Edits to a helical minibinder against a Leucobacter DNA topoisomerase

The binder covers a mostly helical surface of a DNA topoisomerase (ATP-hydrolyzing) from an unclassified Leucobacter, where nonpolar side chains lie among several arginines. The target sequence, possibly a single domain of the enzyme, is: MASRHRDRQQRIQAELDAALAELQNHPYNRTEIVAAREIIDGLEGEDAKTINDELTAQNLPDLVEVGRVTARYLMSFARLHRRRVKLENRLRRMQAKE

The 83-residue starting binder is: MDEEKIEEIEKLLVKLIRMLIKIIDTNFSNGEDDSDEIIEALAEIAENFEKILDEITEDGLGEDKLKRIKKILEKLIEKLEKL

Computed backbone of the complex, before any changes:
Amino acid sequence: MASRHRDRQQRIQAELDAALAELQNHPYNRTEIVAAREIIDGLEGEDAKTINDELTAQNLPDLVEVGRVTARYLMSFARLHRRRVKLENRLRRMQAKE
Amino acid sequence: MDEEKIEEIEKLLVKLIRMLIKIIDTNFSNGEDDSDEIIEALAEIAENFEKILDEITEDGLGEDKLKRIKKILEKLIEKLEKL
């Protein structure tokens, strides 16, 4: 009984670790995409030319490329986060019963 | 030269990109359990947005094409605002 509970908990932890690794390596979390998103966020109210000039100056992807990565990978990113949250909640419930 | 329409499209692109980034950073980082309905709506918006981005990078952006692109971008923004 206790051995099967521990084995199941270890399997769920392994699934969570895999989901966290996929999130870390996700295209939306590429270093250049993260840096570009920070610049876009920090240049609120600026026009596209100003934003793209700054991105190009830092050798980062431009607005169209950031937009394309965001649109293309939004679903996989959302599903990975949803899976992470579900696995975390399941582990929390299993650990609380221990 | 239809520079005014191009400038309008660029404003809509920036707005849409900012809205998508904000949704991803806010909703997914907070660990919210988004419904299948919301995720499917986002998938539809993202698919249409990717098609628009492909069209924008194509040659031959005539006035009719720019009008359609602007109308679609306005619709996508409206859909996102309802979520």
């Amino acid at each position: 009984m206790a051995s099967r509970h521990r084995d199941r908990q270890q399997r769920i932890q392994a699934e969570l670790d895999a989901a966290l690794a996929e999130l870390q390596n996700h295209p939306y979390n590429r270093t250049e995409i993260v840096a570009a998103r920070e610049i876009i966020d920090g240049l609120e109210g600026e026009d596209a030319k100003t934003i793209n000039d700054e991105l190009t100056a830092q050798n980062l992807p431009d607005l169209v490329e950031v937009g394309r990565v965001t649109a293309r990978y939004l679903m996989s990113f959302a599903r990975l986060h949803r899976r992470r949250v579900k696995l975390e909640n399941r582990l929390r419930r299993m650990q609380a019963k221990e | 030269m239809d520079e005014e329409k191009i400038e309008e499209i660029e404003k809509l692109l920036v707005k849409l990109i900012r809205m998508l980034i904000k949704i991803i950073d806010t909703n997914f980082s907070n660990g919210e359990d988004d419904s299948d309905e919301i995720i499917e709506a986002l998938a539809e918006i993202a698919e249409n947005f990717e098609k628009i981005l492909d069209e924008i990078t194509e040659d031959g952006l005539g006035e009719d094409k720019l009008k359609r692109i602007k109308k679609i971008l306005e619709k996508l923004i409206e859909k996102l605002e309802k979520l």

Nothing here was measured, and all structures and outcomes come from computational prediction. Each step edits the template, meaning the best design so far, and is compared with it. Edited residues belong to the binder and their contact partners to the target.

Step 1 combines L20Q, F28L, D33E and L53E. In the binder's first helix, Leu20 grazes Thr70 and Leu74, and Phe28 rests against Phe77, Ala78 and His81. Loop residue Asp33 has no lasting partner, and Leu53, in the second helix, covers Gly67 and Arg68. For the complex, the set is predicted to be strongly affinity-reducing. The binder cannot be placed reliably, so its contacts are unknown. Polar groups replacing the leucines may be responsible.

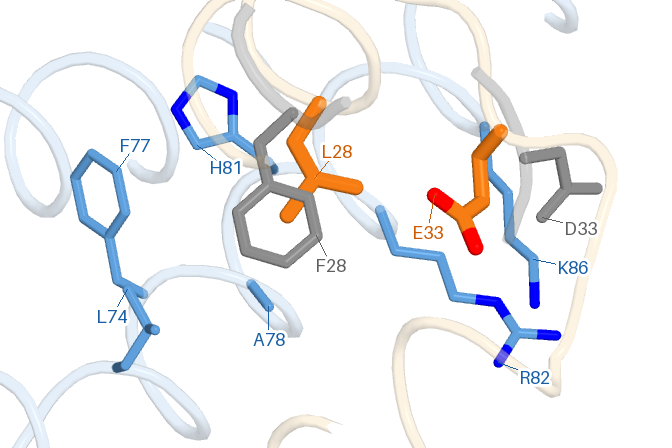
F28L and D33E near target Phe77, His81 and Arg82, with old side chains gray, new ones orange and target residues blue. Throughout, dashed lines are the polar contacts of just the one model drawn; a bond that most other predictions lack is treated as absent in the text.

Step 2 is L13Y, at a first-helix leucine with no persistent target contact. The variant is predicted to show stronger binding than the template. Tyr13 reaches the target's Val64, probably because its longer side chain spans a gap that leucine cannot. L13Y is carried forward.

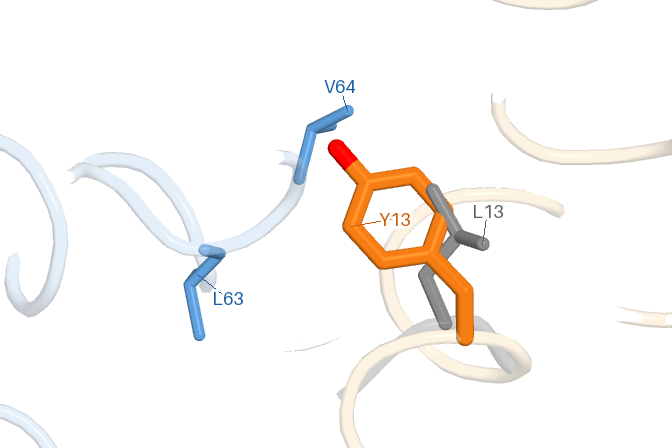
L13Y with target Leu63 and Val64.

Step 3 makes E10D, D36K, E50Y and D54E. Glu10, in the first helix, touches Ala48, while second-helix residues Asp36, Glu50 and Asp54 form salt bridges with Arg82, Arg72 and Arg68, respectively. The model predicts impaired binding. Asp10 keeps its contact, and Tyr50 meets Ala71 and hydrogen-bonds to Arg72, but Lys36 and Glu54 disengage. The combined loss of charge pairing, with a lysine brought near Arg82, is a plausible cause.

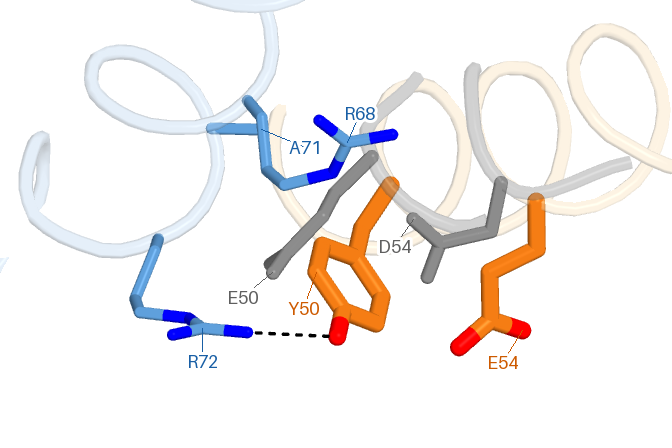
E50Y and D54E with target Arg68, Ala71 and Arg72.

Step 4 brings together I21F, D33E, D36H and E50D. Ile21, in the first helix, lies against Arg37. In this template Asp33 and Asp36 pair with Arg82, and Glu50 with Arg72. On this prediction, the edits would make binding weaker. Phe21 adds Ile40 and Val66, and Asp50 bridges Arg68 and Arg72, but Glu33 shifts to Val85 and His36 only skims Arg82. Leaving Arg82 without these acidic partners may outweigh the gains.

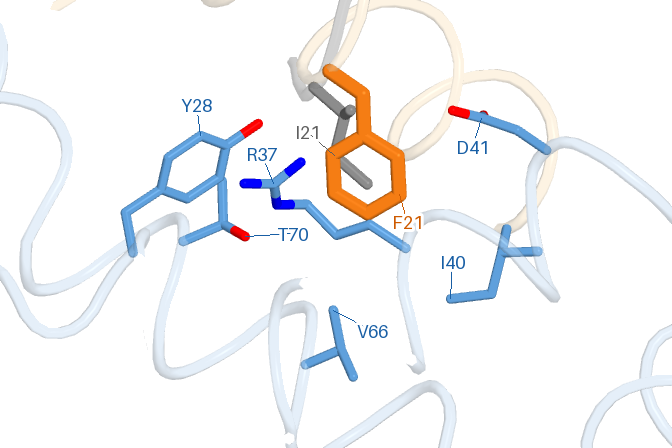
I21F with target Arg37, Ile40 and Val66.

Step 5 is L53Q, at the leucine covering Val64, Gly67 and Arg68. Taken on its own, the edit appears in the model to disfavor binding. Gln53 retains Gly67 and Arg68 but loses Val64, and the binder's Ile17 slips off Leu63 and Gly67. An amide probably suits this close helix contact poorly, as the glutamate of step 1 may have done.

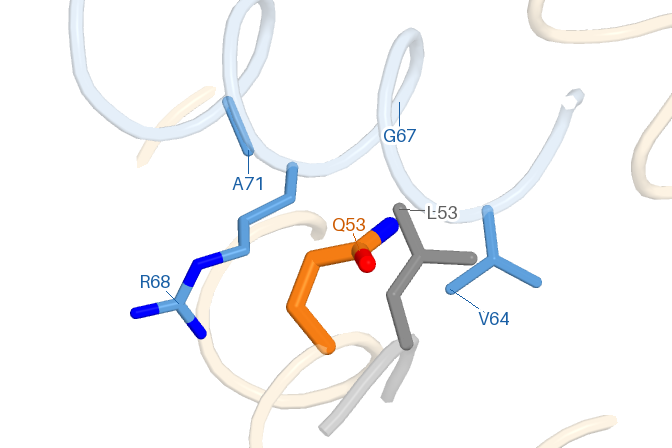
L53Q with target Val64, Gly67 and Arg68.

Step 6 introduces N30H, S35E, I39E and E50Y. The backbone of Asn30, at the end of the first helix, hydrogen-bonds to His81, and loop residue Ser35 brushes Arg82. In the second helix, Ile39 touches Ala78 and Glu50 pairs with Arg72. The combination is computed to be affinity-reducing. Glu35 forms salt bridges with Arg82 and Lys86, and Glu39 with Arg79 and Arg82. His30 disengages, while Tyr50 lies against Ala71 and Arg72. The new charge pairs may not repay the cost of stripping water from the acids and losing the isoleucine.

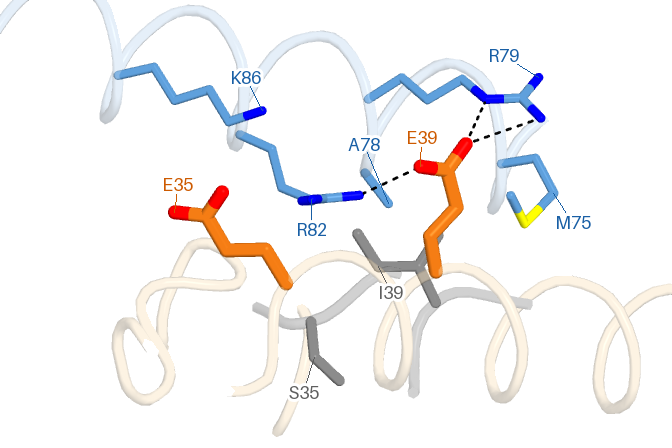
I39E and S35E with target Arg79, Arg82 and Lys86.

Step 7 comprises I17L, I24M, S29A and L53I. Along the first helix, Ile17 contacts Leu63 and Gly67, Ile24 meets Tyr28, Leu74 and Phe77, and Ser29 lies at the edge of His81 and Arg84. Leu53 covers Val64, Gly67 and Arg68. This variant is expected to bind more strongly than the template. Leu17 now touches Val66, Gly67 and Thr70, Met24 adds Thr70, and the Ala29 backbone hydrogen-bonds to Arg84. Ile53 keeps Gly67 and Arg68. A better nonpolar fit around Thr70 is a reasonable explanation, although no single edit can be credited. All four are carried forward.

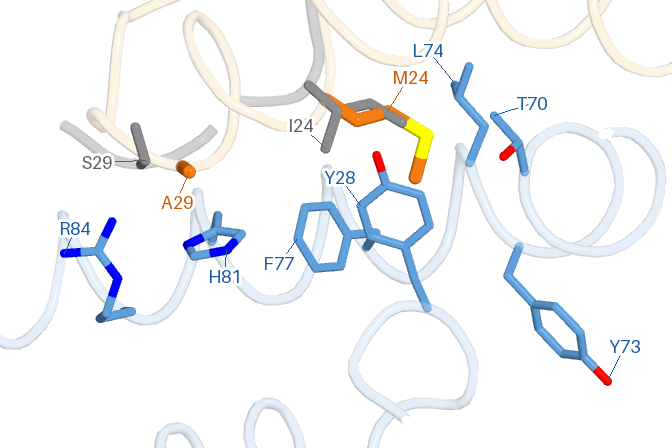
I24M and S29A with target Tyr28, Thr70, Leu74, Phe77 and Arg84.

Step 8, E50L, replaces the glutamate paired with Arg72. The model predicts essentially unaltered binding. Leu50 lies along Arg68, Ala71 and Arg72, so contact with the hydrocarbon parts of these residues seems to offset the lost salt bridge. The template keeps Glu50.

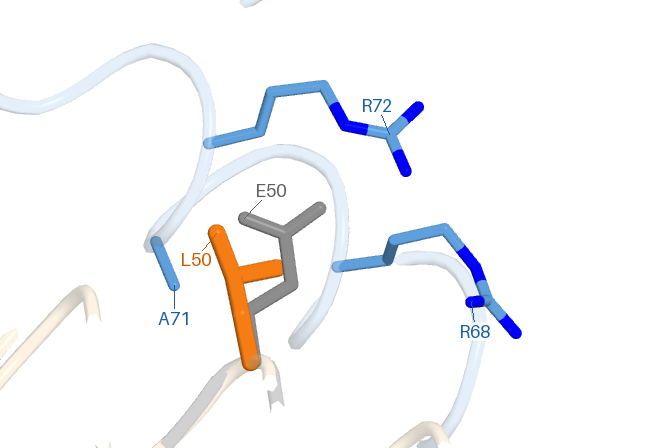
E50L with target Arg68, Ala71 and Arg72.

Step 9 is D33E, at a loop aspartate that has no regular partner in the current template. As predicted here, binding would be much the same. Glu33 just reaches Asn89, and its extra length probably matters little at this margin. The edit is not retained.

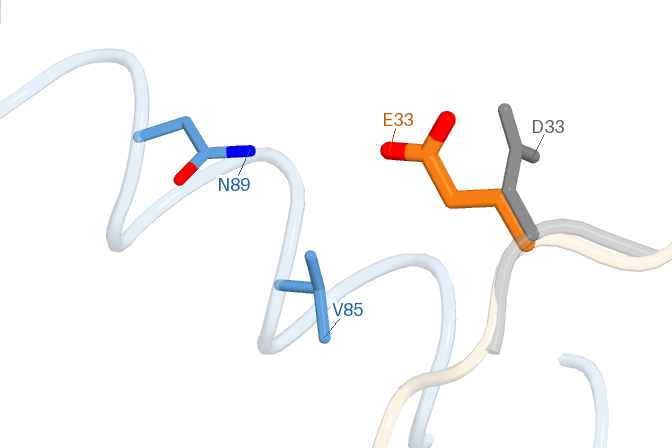
D33E with target Val85 and Asn89.

Step 10 makes I21F alone, at the isoleucine lying against Arg37. By itself, the edit appears binding-neutral in the model. Phe21 keeps Arg37 and adds Tyr28, Ile40 and Val66, and the contacts do not explain why this brings no gain. Ile21 stays. With step 9, this suggests that D36H or E50D caused the loss in step 4, though the template differed.

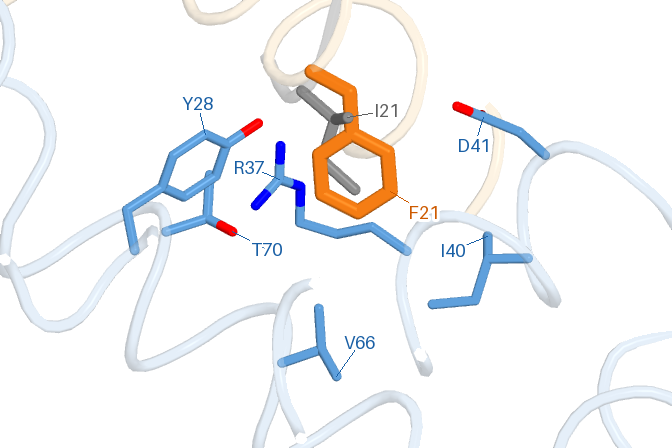
I21F with target Tyr28, Arg37, Ile40 and Val66.

Step 11 groups R18L, M24F, F28L and A29S, all in the first helix. Arg18 hydrogen-bonds to the backbone of Ile40 and Leu43 and lies against Ile40 and Glu44. Met24 sits among Tyr28, Thr70, Leu74 and Phe77, Phe28 covers Leu74, Phe77 and Ala78, and Ala29 bonds to Arg84. The group is predicted to be affinity-reducing. Leu18 touches Ile40, Asp41 and Glu44 but cannot supply the arginine's hydrogen bonds, which may account for part of the loss. Phe24 keeps the methionine's partners, Leu28 merely grazes Arg84, and Ser29 disengages.

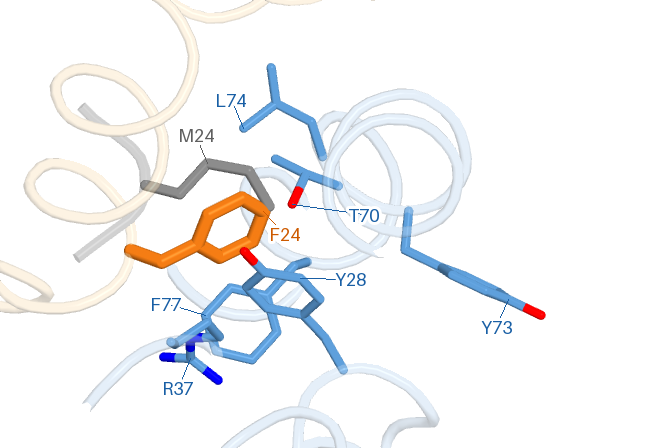
M24F with target Tyr28, Thr70, Leu74 and Phe77.

Step 12 makes L17Y, R18F, F28Y and A29S. Leu17 lies on Val66, Gly67 and Thr70, Arg18 holds the backbone of Ile40 and Leu43, Phe28 covers Leu74, Phe77 and Ala78, and Ala29 bonds to Arg84. The variant is expected to bind far more weakly than the template. Tyr17 turns toward Ile40 and Val66, Tyr28 of the binder keeps only Ala78, and the hydrogen bonds from positions 18 and 29 are lost again. The bulkier tyrosines may compound that loss by fitting poorly against the target helix.

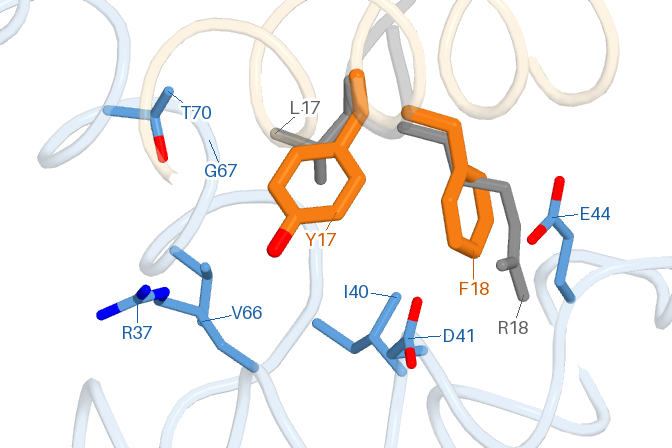
R18F and L17Y with target Ile40, Glu44, Val66 and Gly67.

Step 13 is T57Q, at a second-helix threonine in faint contact with Val64 and Arg68. The computed result is little change in binding. Gln57 touches Val64 and hydrogen-bonds to Arg68, but an exposed bond probably gains little over one to water. Thr57 remains.

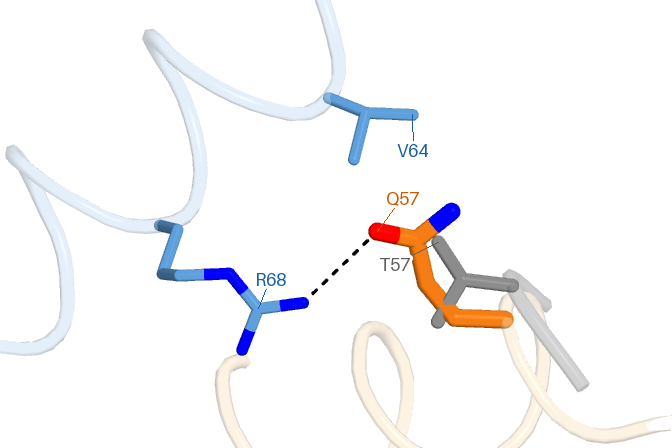
T57Q with target Val64 and Arg68.

Step 14 combines M24I, F28L, I39M and E50L. Met24 and Phe28 share the patch around Leu74 and Phe77, Ile39 skims Met75, Ala78 and Arg82, and Glu50 pairs with Arg72. On this prediction, binding would be about the same. Ile24 gives up Thr70 and Leu28 gives up Phe77, while Met39 settles against Met75 and Leu50 against Arg68, Ala71 and Arg72. These nonpolar exchanges may balance out, and the binder's Asp36 loses its bridge to Arg82 without an evident net cost. F28L alone is therefore unlikely to explain steps 1 and 11. The template is unchanged.

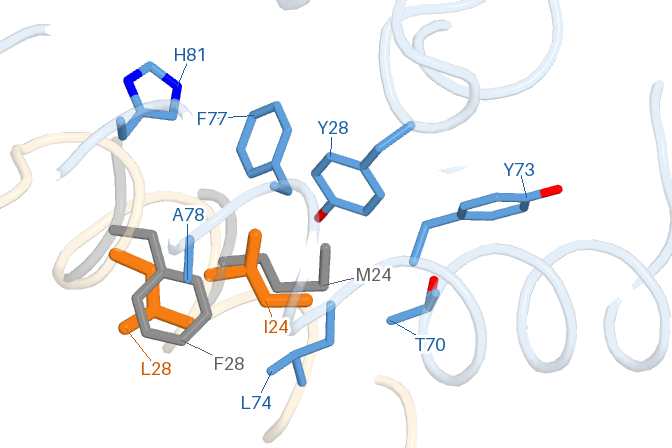
M24I and F28L with target Tyr28, Leu74, Phe77 and Ala78.

Step 15 introduces L20D, M24K, L42Q and A46Y. Leu20 and second-helix Leu42 lightly touch Leu74, Met24 fills the patch between Tyr28 and Phe77, and Ala46 sits against Ala71 and Leu74. Taken together, the edits are predicted to disfavor binding heavily. Asp20 and Gln42 make only faint contacts, Lys24 retains just Leu74, and Tyr46 spreads over Gly67, Thr70 and Ala71, where the binder's Leu17 loses Gly67 and Thr70. Charges in a nonpolar region and crowding by the tyrosine are both likely contributors, and the binder's own core may suffer too.

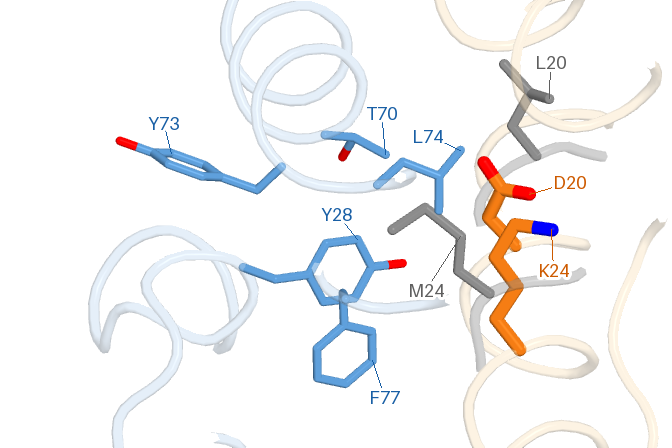
M24K and L20D with target Tyr28, Thr70, Leu74 and Phe77.

Step 16 is E47S, at a second-helix glutamate without a stable target contact. The edit is modelled as affinity-neutral. Ser47 likewise has no partner, probably because the position faces solvent, and it is not adopted.

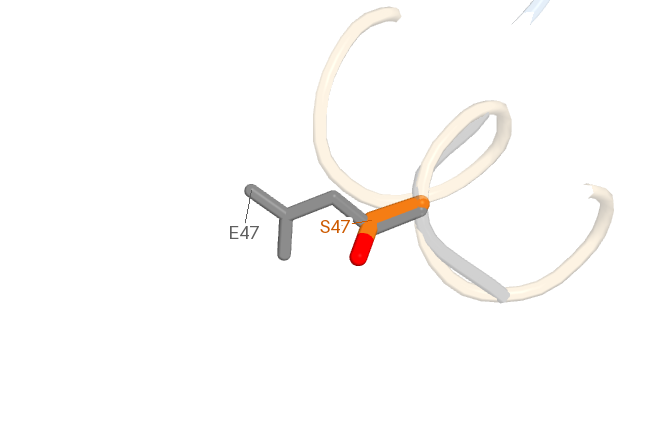
E47S, with no target residue close enough to be drawn.

The best design overall is that of step 7, which carries L13Y, I17L, I24M, S29A and L53I and is predicted, with a confidently modelled interface, to bind better than the start. Its sequence is: MDEEKIEEIEKLYVKLLRMLIKIMDTNFANGEDDSDEIIEALAEIAENFEKIIDEITEDGLGEDKLKRIKKILEKLIEKLEKL

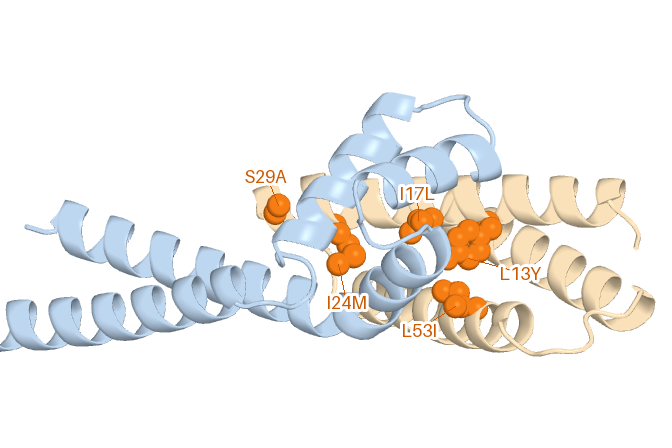
The whole final complex, with the target pale blue, the binder pale orange and side chains that differ from the start as orange spheres.

The predictions favor a nonpolar binder face along the target helix from Leu63 to Ala78. It includes tyrosine at binder position 13 reaching Leu63 or Val64, aliphatic residues at 17 and 53 near Gly67, methionine or isoleucine at 24, and phenylalanine or perhaps leucine at 28 near Leu74. Around this face, the favored design keeps Arg18 bonded to the target backbone, alanine at 29 and 46, and acids at 25, 36 and 54 facing the target's Arg37, Arg82 and Arg68. Binder positions 21, 33, 47, 50 and 57 tolerate the single edits tried. The clearest thing to avoid is a polar residue at 53. Polar or charged residues at 20 and 24, tyrosine at 17, 28 or 46, and replacement of Arg18 or Asp36 also accompany weaker predicted binding, although these were seen only in combination with other edits.